The target is small ribosomal subunit protein uS17 from Syntrophobacter fumaroxidans.

Target sequence: MEEQKSGRKTRVGRVLSNKMDKTVVVVVERLIHHPQYHKFIRRQNKFKAHDAQNACRVGDRVIIEESRPISKDKRWVVVQVLDKAVI

Starting minibinder sequence: QDLKELSFDELKAKVSDLALAGINLLERMGDYGHKEFVRALHNYNRVEDEFEDADGADDDSEDMRRKKRMLKRRLRRLYYIFERIVKELKAAQ

A model of the two together, with the target as the first chain:
């Protein structure tokens, strides 16, 4: 069994959905310029993250932190809400 | 705005918002080759990658902490660069 060191990777993203109990889907964006095609690319990755307090709302800017798997597809935890969504 | 008080992730969130705003403006203007902006975006992505590598390493040494502080300072500089470019693009619109 490989011991999990202090690999506490974080990502900054926005809450895409909060329809599941204590679980949010967070989209993390990377902004890229493709010089050959002369265009900008918005690369998105989606992560399921644990929200123990059901505190997140769609559009919130959040920090998620990598954790041991909580379930098959959930290995991230919301650790901070940076900005509340503008409705 | 006192950016020195922000964590790396808090600062990254602000910089990414400015970078996205810049992209949106440039696309509306049809300018996909804005040299200063493209250079700033490349530098931003490098800082993000270097910090993730440093933060993910099993190394809590003083050298590693110093590297993280240096990367955070570079990110603060990028904040002001993107802020200025976005302001200039808005004025040109």
């Amino acid at each position: 069994m490989e011991e999990q060191k202090s690999g506490r990777k974080t990502r900054v993203g926005r809450v895409l959905s909060n329809k599941m109990d204590k679980t949010v889907v967070v989209v993390v964006e990377r902004l890229i310029h493709h010089p050959q095609y002369h265009k900008f690319i918005r690369r998105q990755n989606k992560f399921k993250a644990h929200d123990a307090q059901n505190a997140c709302r769609v559009g919130d800017r959040v920090i998620i932190e990598e954790s041991r798997p909580i379930s098959k597809d959930k290995r991230w935890v919301v650790v901070q809400v940076l900005d509340k969504a503008v409705i | 705005q006192d950016l020195k008080e922000l964590s790396f992730d808090e600062l990254k969130a602000k910089v990414s918002d400015l970078a996205l705003a810049g992209i949106n403006l440039l696309e509306r203007m049809g300018d996909y080759g804005h040299k200063e902006f493209v250079r700033a975006l490349h530098n931003y992505n490098r800082v993000e990658d270097e910090f993730e590598d440093a933060d993910g390493a099993d190394d809590d040494s003083e050298d590693m902490r110093r590297k993280k502080r240096m990367l955070k300072r570079r990110l603060r500089r990028l904040y002001y660069i993107f802020e200025r470019i976005v302001k200039e693009l808005k004025a040109a619109q």

All structures and binding outcomes here come from prediction, and none is measured.

Trial 1 makes the binder replacements K12S+L20K, and computed binding goes down sharply. In the starting design, K12 rests against target V12, and L20 against target L31 and R42. The variant cannot be placed reliably, so its contacts are unknown. A lysine beside target R42 could be repelled, but the paired change cannot show this. The start remains the template, the best design so far, on which the next trial builds.

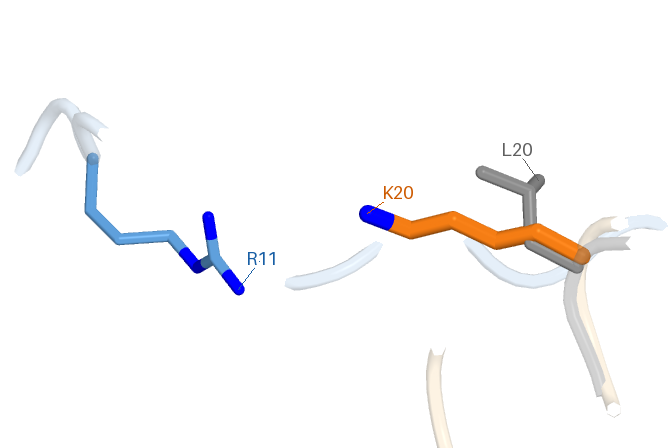
L20K near target R11, with the old binder overlaid on the new pose, the old side chain gray, the new one orange and target residues blue. Dashes in these pictures mark polar contacts in a single prediction; some don't hold up in repeat predictions, and the text doesn't count them.

In trial 2, Y32H is predicted to be harmless, though no improvement. This loop residue keeps its backbone hydrogen bond to target H33 and its contact with H38, but the smaller ring leaves target K39 and F40. New contacts elsewhere, with target S6 and K9, may compensate. The template keeps Y32.

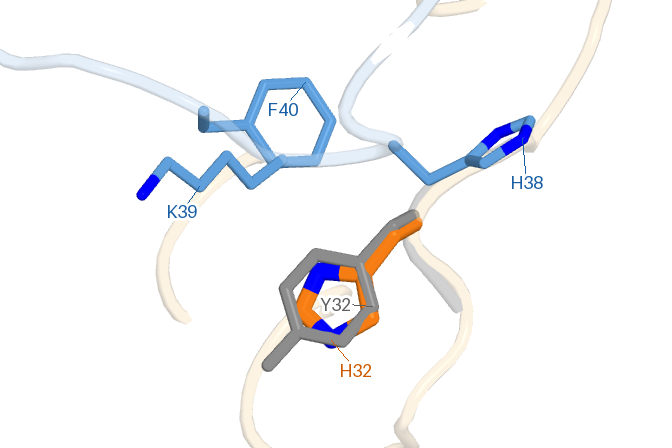
Y32H beside target H38, K39 and F40.

With K12S alone, trial 3 is predicted to bind far more weakly. Again no dependable complex emerges, so this replacement suffices for a loss like that in trial 1. Lysine's long hydrocarbon stem probably covers target V12 in a way that short, polar serine cannot. K12 stays.

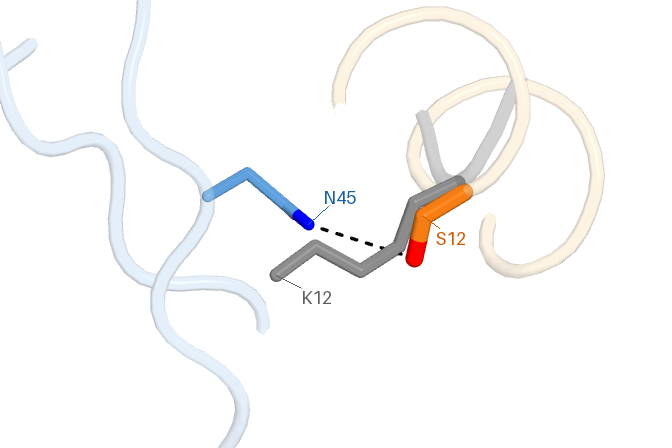
K12S near target N45, with the old binder overlaid on the new pose.

Trial 4, F37W+D55L, leaves computed binding about level. Tryptophan meets target F40 as phenylalanine does. Binder position 55 goes from grazing target R8 to a main-chain hydrogen bond with target G7, which makes no direct use of the leucine side chain. Neither replacement is kept.

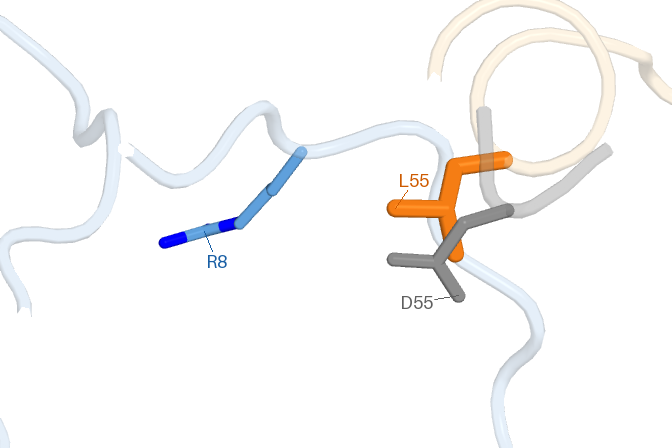
D55L beside target R8.

D31M, in trial 5, is predicted to be helpful. Both side chains in this binder loop only brush target F40, so the contacts do not explain the gain. M31 joins the template.

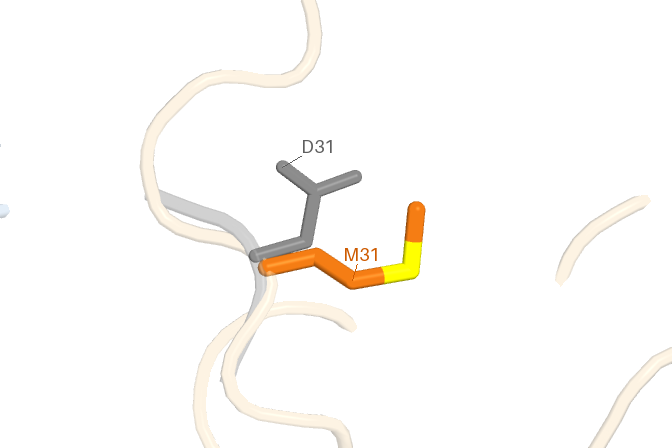
D31M, with no target residue near enough to show.

Trial 6 introduces A13Q, which is predicted to be very harmful. In the template's first helix, A13 lies against target R61 and hydrogen-bonds to it through the backbone. The variant has no trustworthy placement, suggesting that this close approach leaves little room for a longer side chain. A13 is retained.

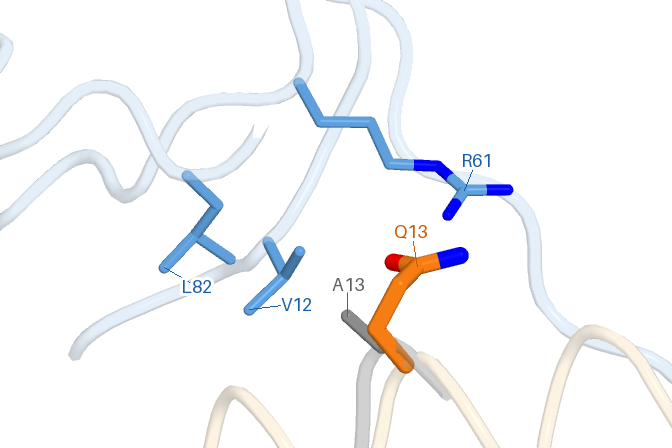
A13Q among target V12, R61 and L82.

For A13E+L20Y in trial 7, computed binding drops steeply. The model finds no convincing arrangement, even though glutamate could in principle pair with target R61. Crowding at binder position 13 would fit both this trial and the previous one, but tyrosine may also be too bulky for leucine's place against target L31 and R42. Both are discarded.

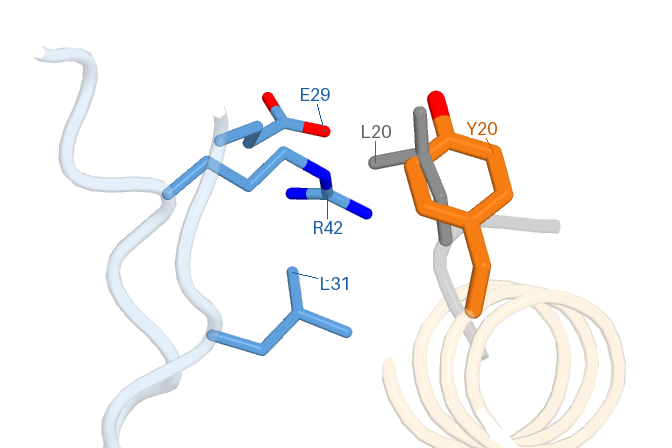
L20Y with target E29, L31 and R42.

The L26I variant of trial 8 is predicted to bind more weakly. Isoleucine still touches target F40, but binder Y32 loses its hydrogen bond to target H33 and its packing against F40, while binder A13 no longer packs against target R61. Branching nearer the backbone may shift how the helix sits. The template keeps L26.

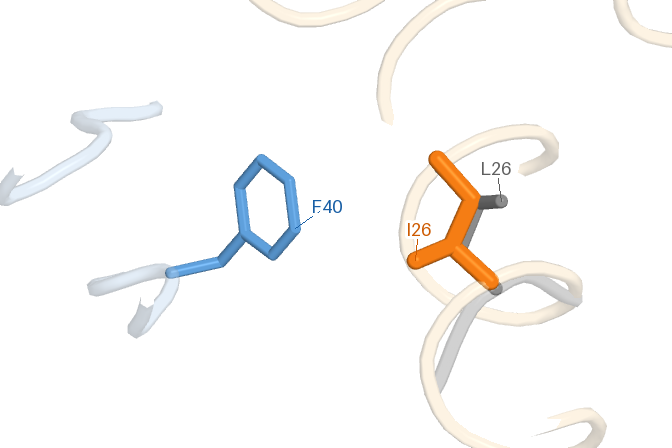
L26I against target F40.

Trial 9 combines E27Y+E52D, and computed binding goes down. Binder E27 gives up its salt bridge with target R42, and the tyrosine instead lies against target F40 and hydrogen-bonds to its backbone. Binder D52 keeps the bridge to target R11 and adds one to K9. The lost R42 pairing is a plausible cause, along with first-helix contacts lost at target R61 and L82. Neither replacement carries forward.

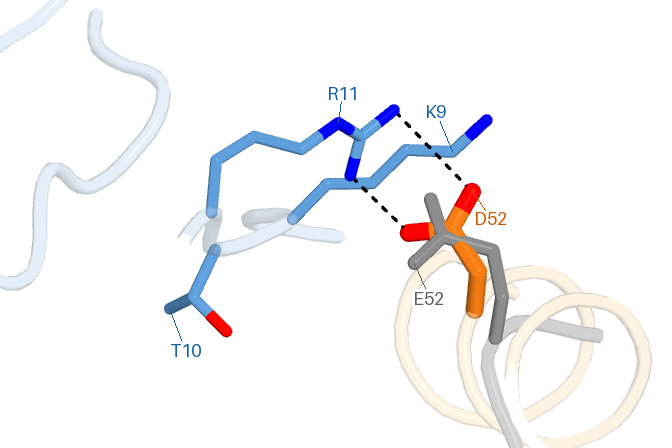
E52D with target K9, T10 and R11.

In trial 10, E27Q is predicted to be strongly harmful. Glutamine has nearly the shape of glutamate but no charge, and it only skims target F40. The bridge to target R42 disappears, as do the same contacts with R61 and L82. This points to the charge as important, and the added contacts in trial 9 may have cushioned its loss. E27 stays.

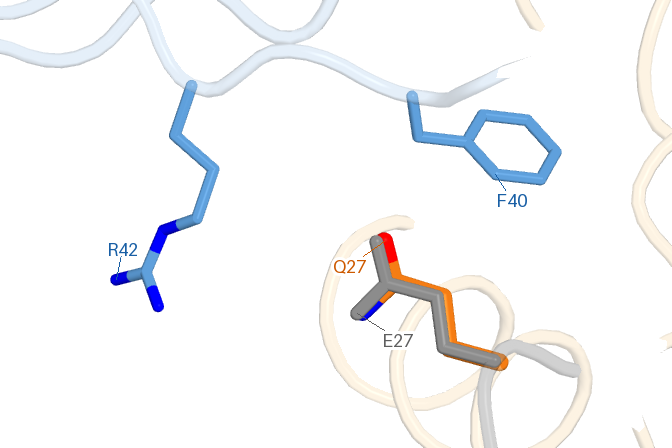
E27Q near target F40 and R42.

Trial 11 pairs L26I+L41I and is predicted to bind much more weakly. In the template, L26 touches target F40, and L41 on the second helix nestles against target L31, I32 and F40. The variant's position is too uncertain to read contacts from. Since L26I alone costs less, L41I probably adds a poor fit on this hydrophobic patch. Both leucines remain.

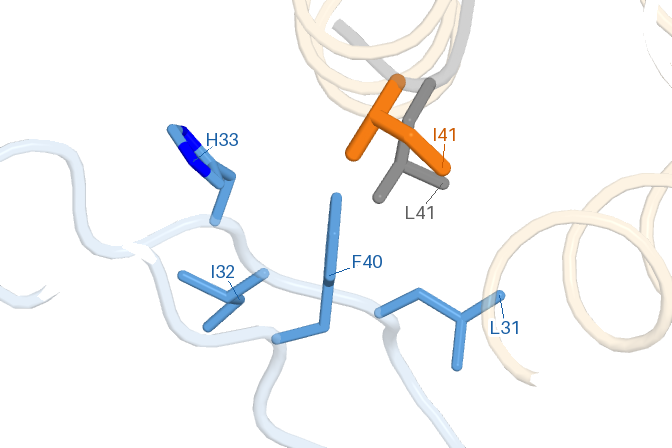
L41I among target L31, I32, H33 and F40.

With D9N+S16H in trial 12, computed binding goes up. Binder N9 preserves aspartate's hydrogen bond to target T10 and its packing against V12 and I63. Binder position 16 trades a hydrogen bond to target R61 for one to E29, and its new ring lies against target E29 and L31. Elsewhere, the binder gains contacts with target S6 and G7 and loses a salt bridge to R14. Histidine's broader contact is a reasonable explanation, but neither replacement is tested alone. Both enter the template.

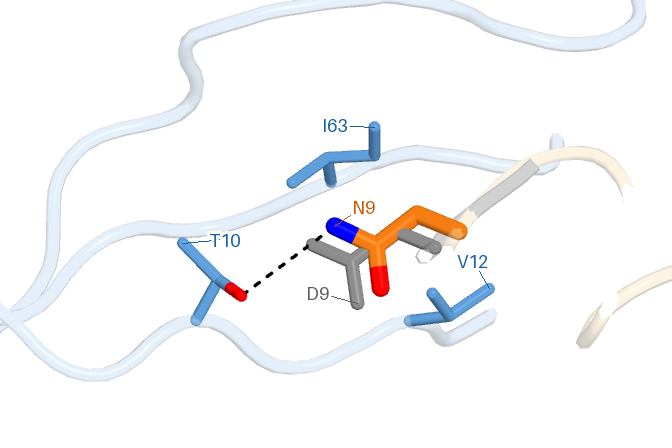
D9N with target T10, V12 and I63.

Trial 13, D55Q+G56A, is predicted to bind more tightly. At the end of the binder's second helix, D55 hardly reaches the target, whereas Q55 leans on target K9 and hydrogen-bonds to both the backbone and side chain of T10. Binder A56 keeps the main-chain bond to target G7 and adds contact with K9. Glutamine's reach and alanine's preference for helices may both contribute, and the pair is carried forward.

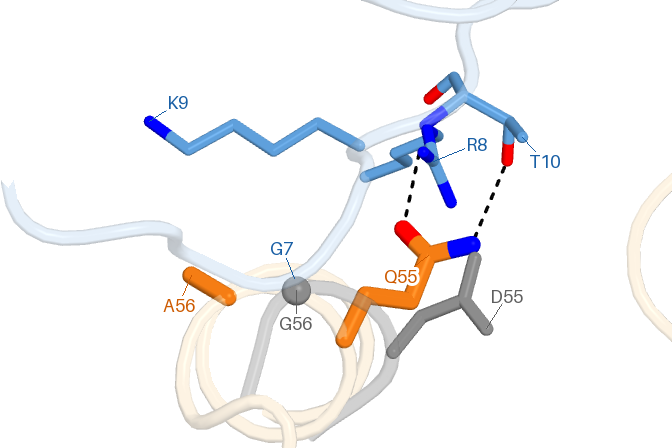
D55Q+G56A along target G7, R8, K9 and T10.

E52Q, in trial 14, is predicted to be harmless, with no clear gain. The salt bridge to target R11 goes, and binder Q52 takes over the hydrogen bonds to target T10 from binder Q55. Meanwhile, binder D53 pairs with target K9. This polar region seems able to swap partners at little cost. The template keeps E52.

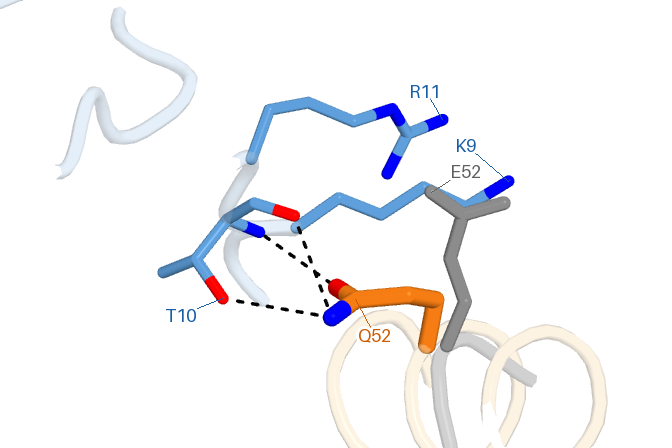
E52Q beside target K9, T10 and R11.

Trial 15 makes E48W+E52Y, and computed binding falls. Binder W48 lies against target R30, which glutamate scarcely reaches, while binder Y52 touches target R11 without a salt bridge and leaves K9. Binder K12, L41 and A56 lose contacts with target V12, I32 and G7, respectively. Because trial 14 tolerates losing the bridge, the bulky rings disturbing the wider fit seems the likelier cause. The template is unchanged.

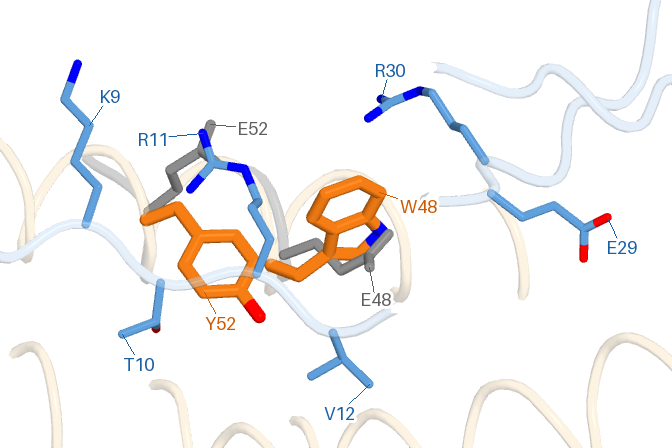
E48W+E52Y with target K9, T10, R11, V12, E29 and R30.

In trial 16, I23N+V38Y is predicted to be harmful. Binder position 23 keeps contact with target F40 but loses L31, and binder position 38 shifts from target H33 and F40 to H33 and H38. Despite some new packing elsewhere, binder N24 and E27 lose their bonds to target R42, and binder L26 leaves target F40. Either a polar residue on the hydrophobic patch or the larger ring could be responsible. Neither is adopted.

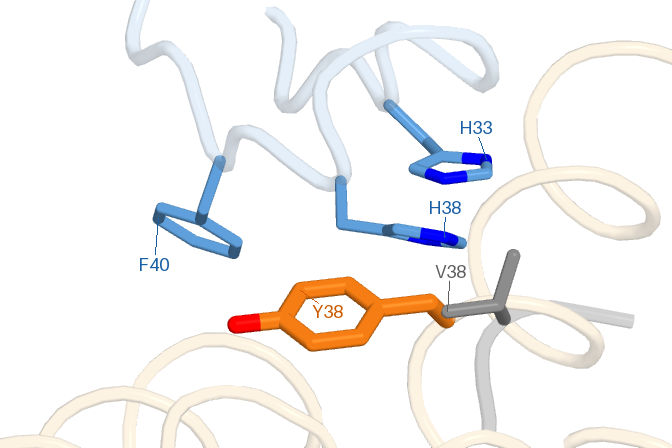
V38Y near target H33, H38 and F40.

The best design overall is that of trial 13. It carries D9N+S16H+D31M+D55Q+G56A and is predicted to bind far more tightly than the start, with a confidently modelled interface.

Final sequence: QDLKELSFNELKAKVHDLALAGINLLERMGMYGHKEFVRALHNYNRVEDEFEDAQAADDDSEDMRRKKRMLKRRLRRLYYIFERIVKELKAAQ

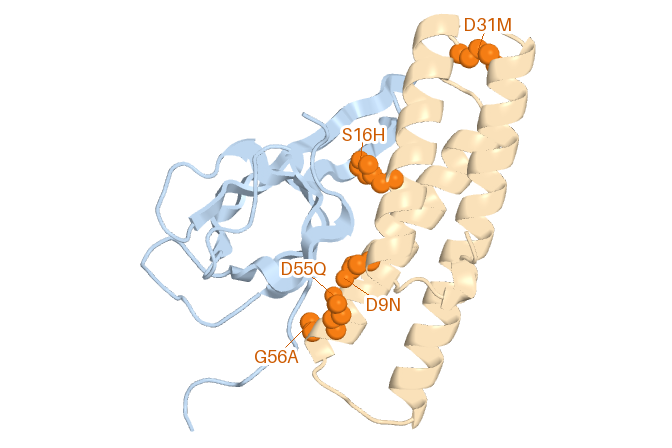
The final complex, with the target pale blue, the binder pale orange and side chains that differ from the start as orange spheres.

The predictions favor a binder whose two helices cover target L31, I32 and F40 with closely fitted hydrophobic side chains, here L20, I23, L26, F37, V38 and L41. Around these, they favor a long side chain at binder position 12 against target V12, a small one at 13 against target R61, and a negative charge at 27 facing target R42. The charge at binder position 52 appears less important. Computed gains come with N9 and H16 together on the binder's first helix, with Q55 and A56 together beside target G7 to T10, and, for unclear reasons, with binder M31.

In the binder, the predictions argue against shortening K12, enlarging A13, neutralizing E27 or putting isoleucine at 26 and probably 41. They also disfavor large aromatic rings at 48 and 52 together, and a polar residue at 23 combined with a bulky one at 38.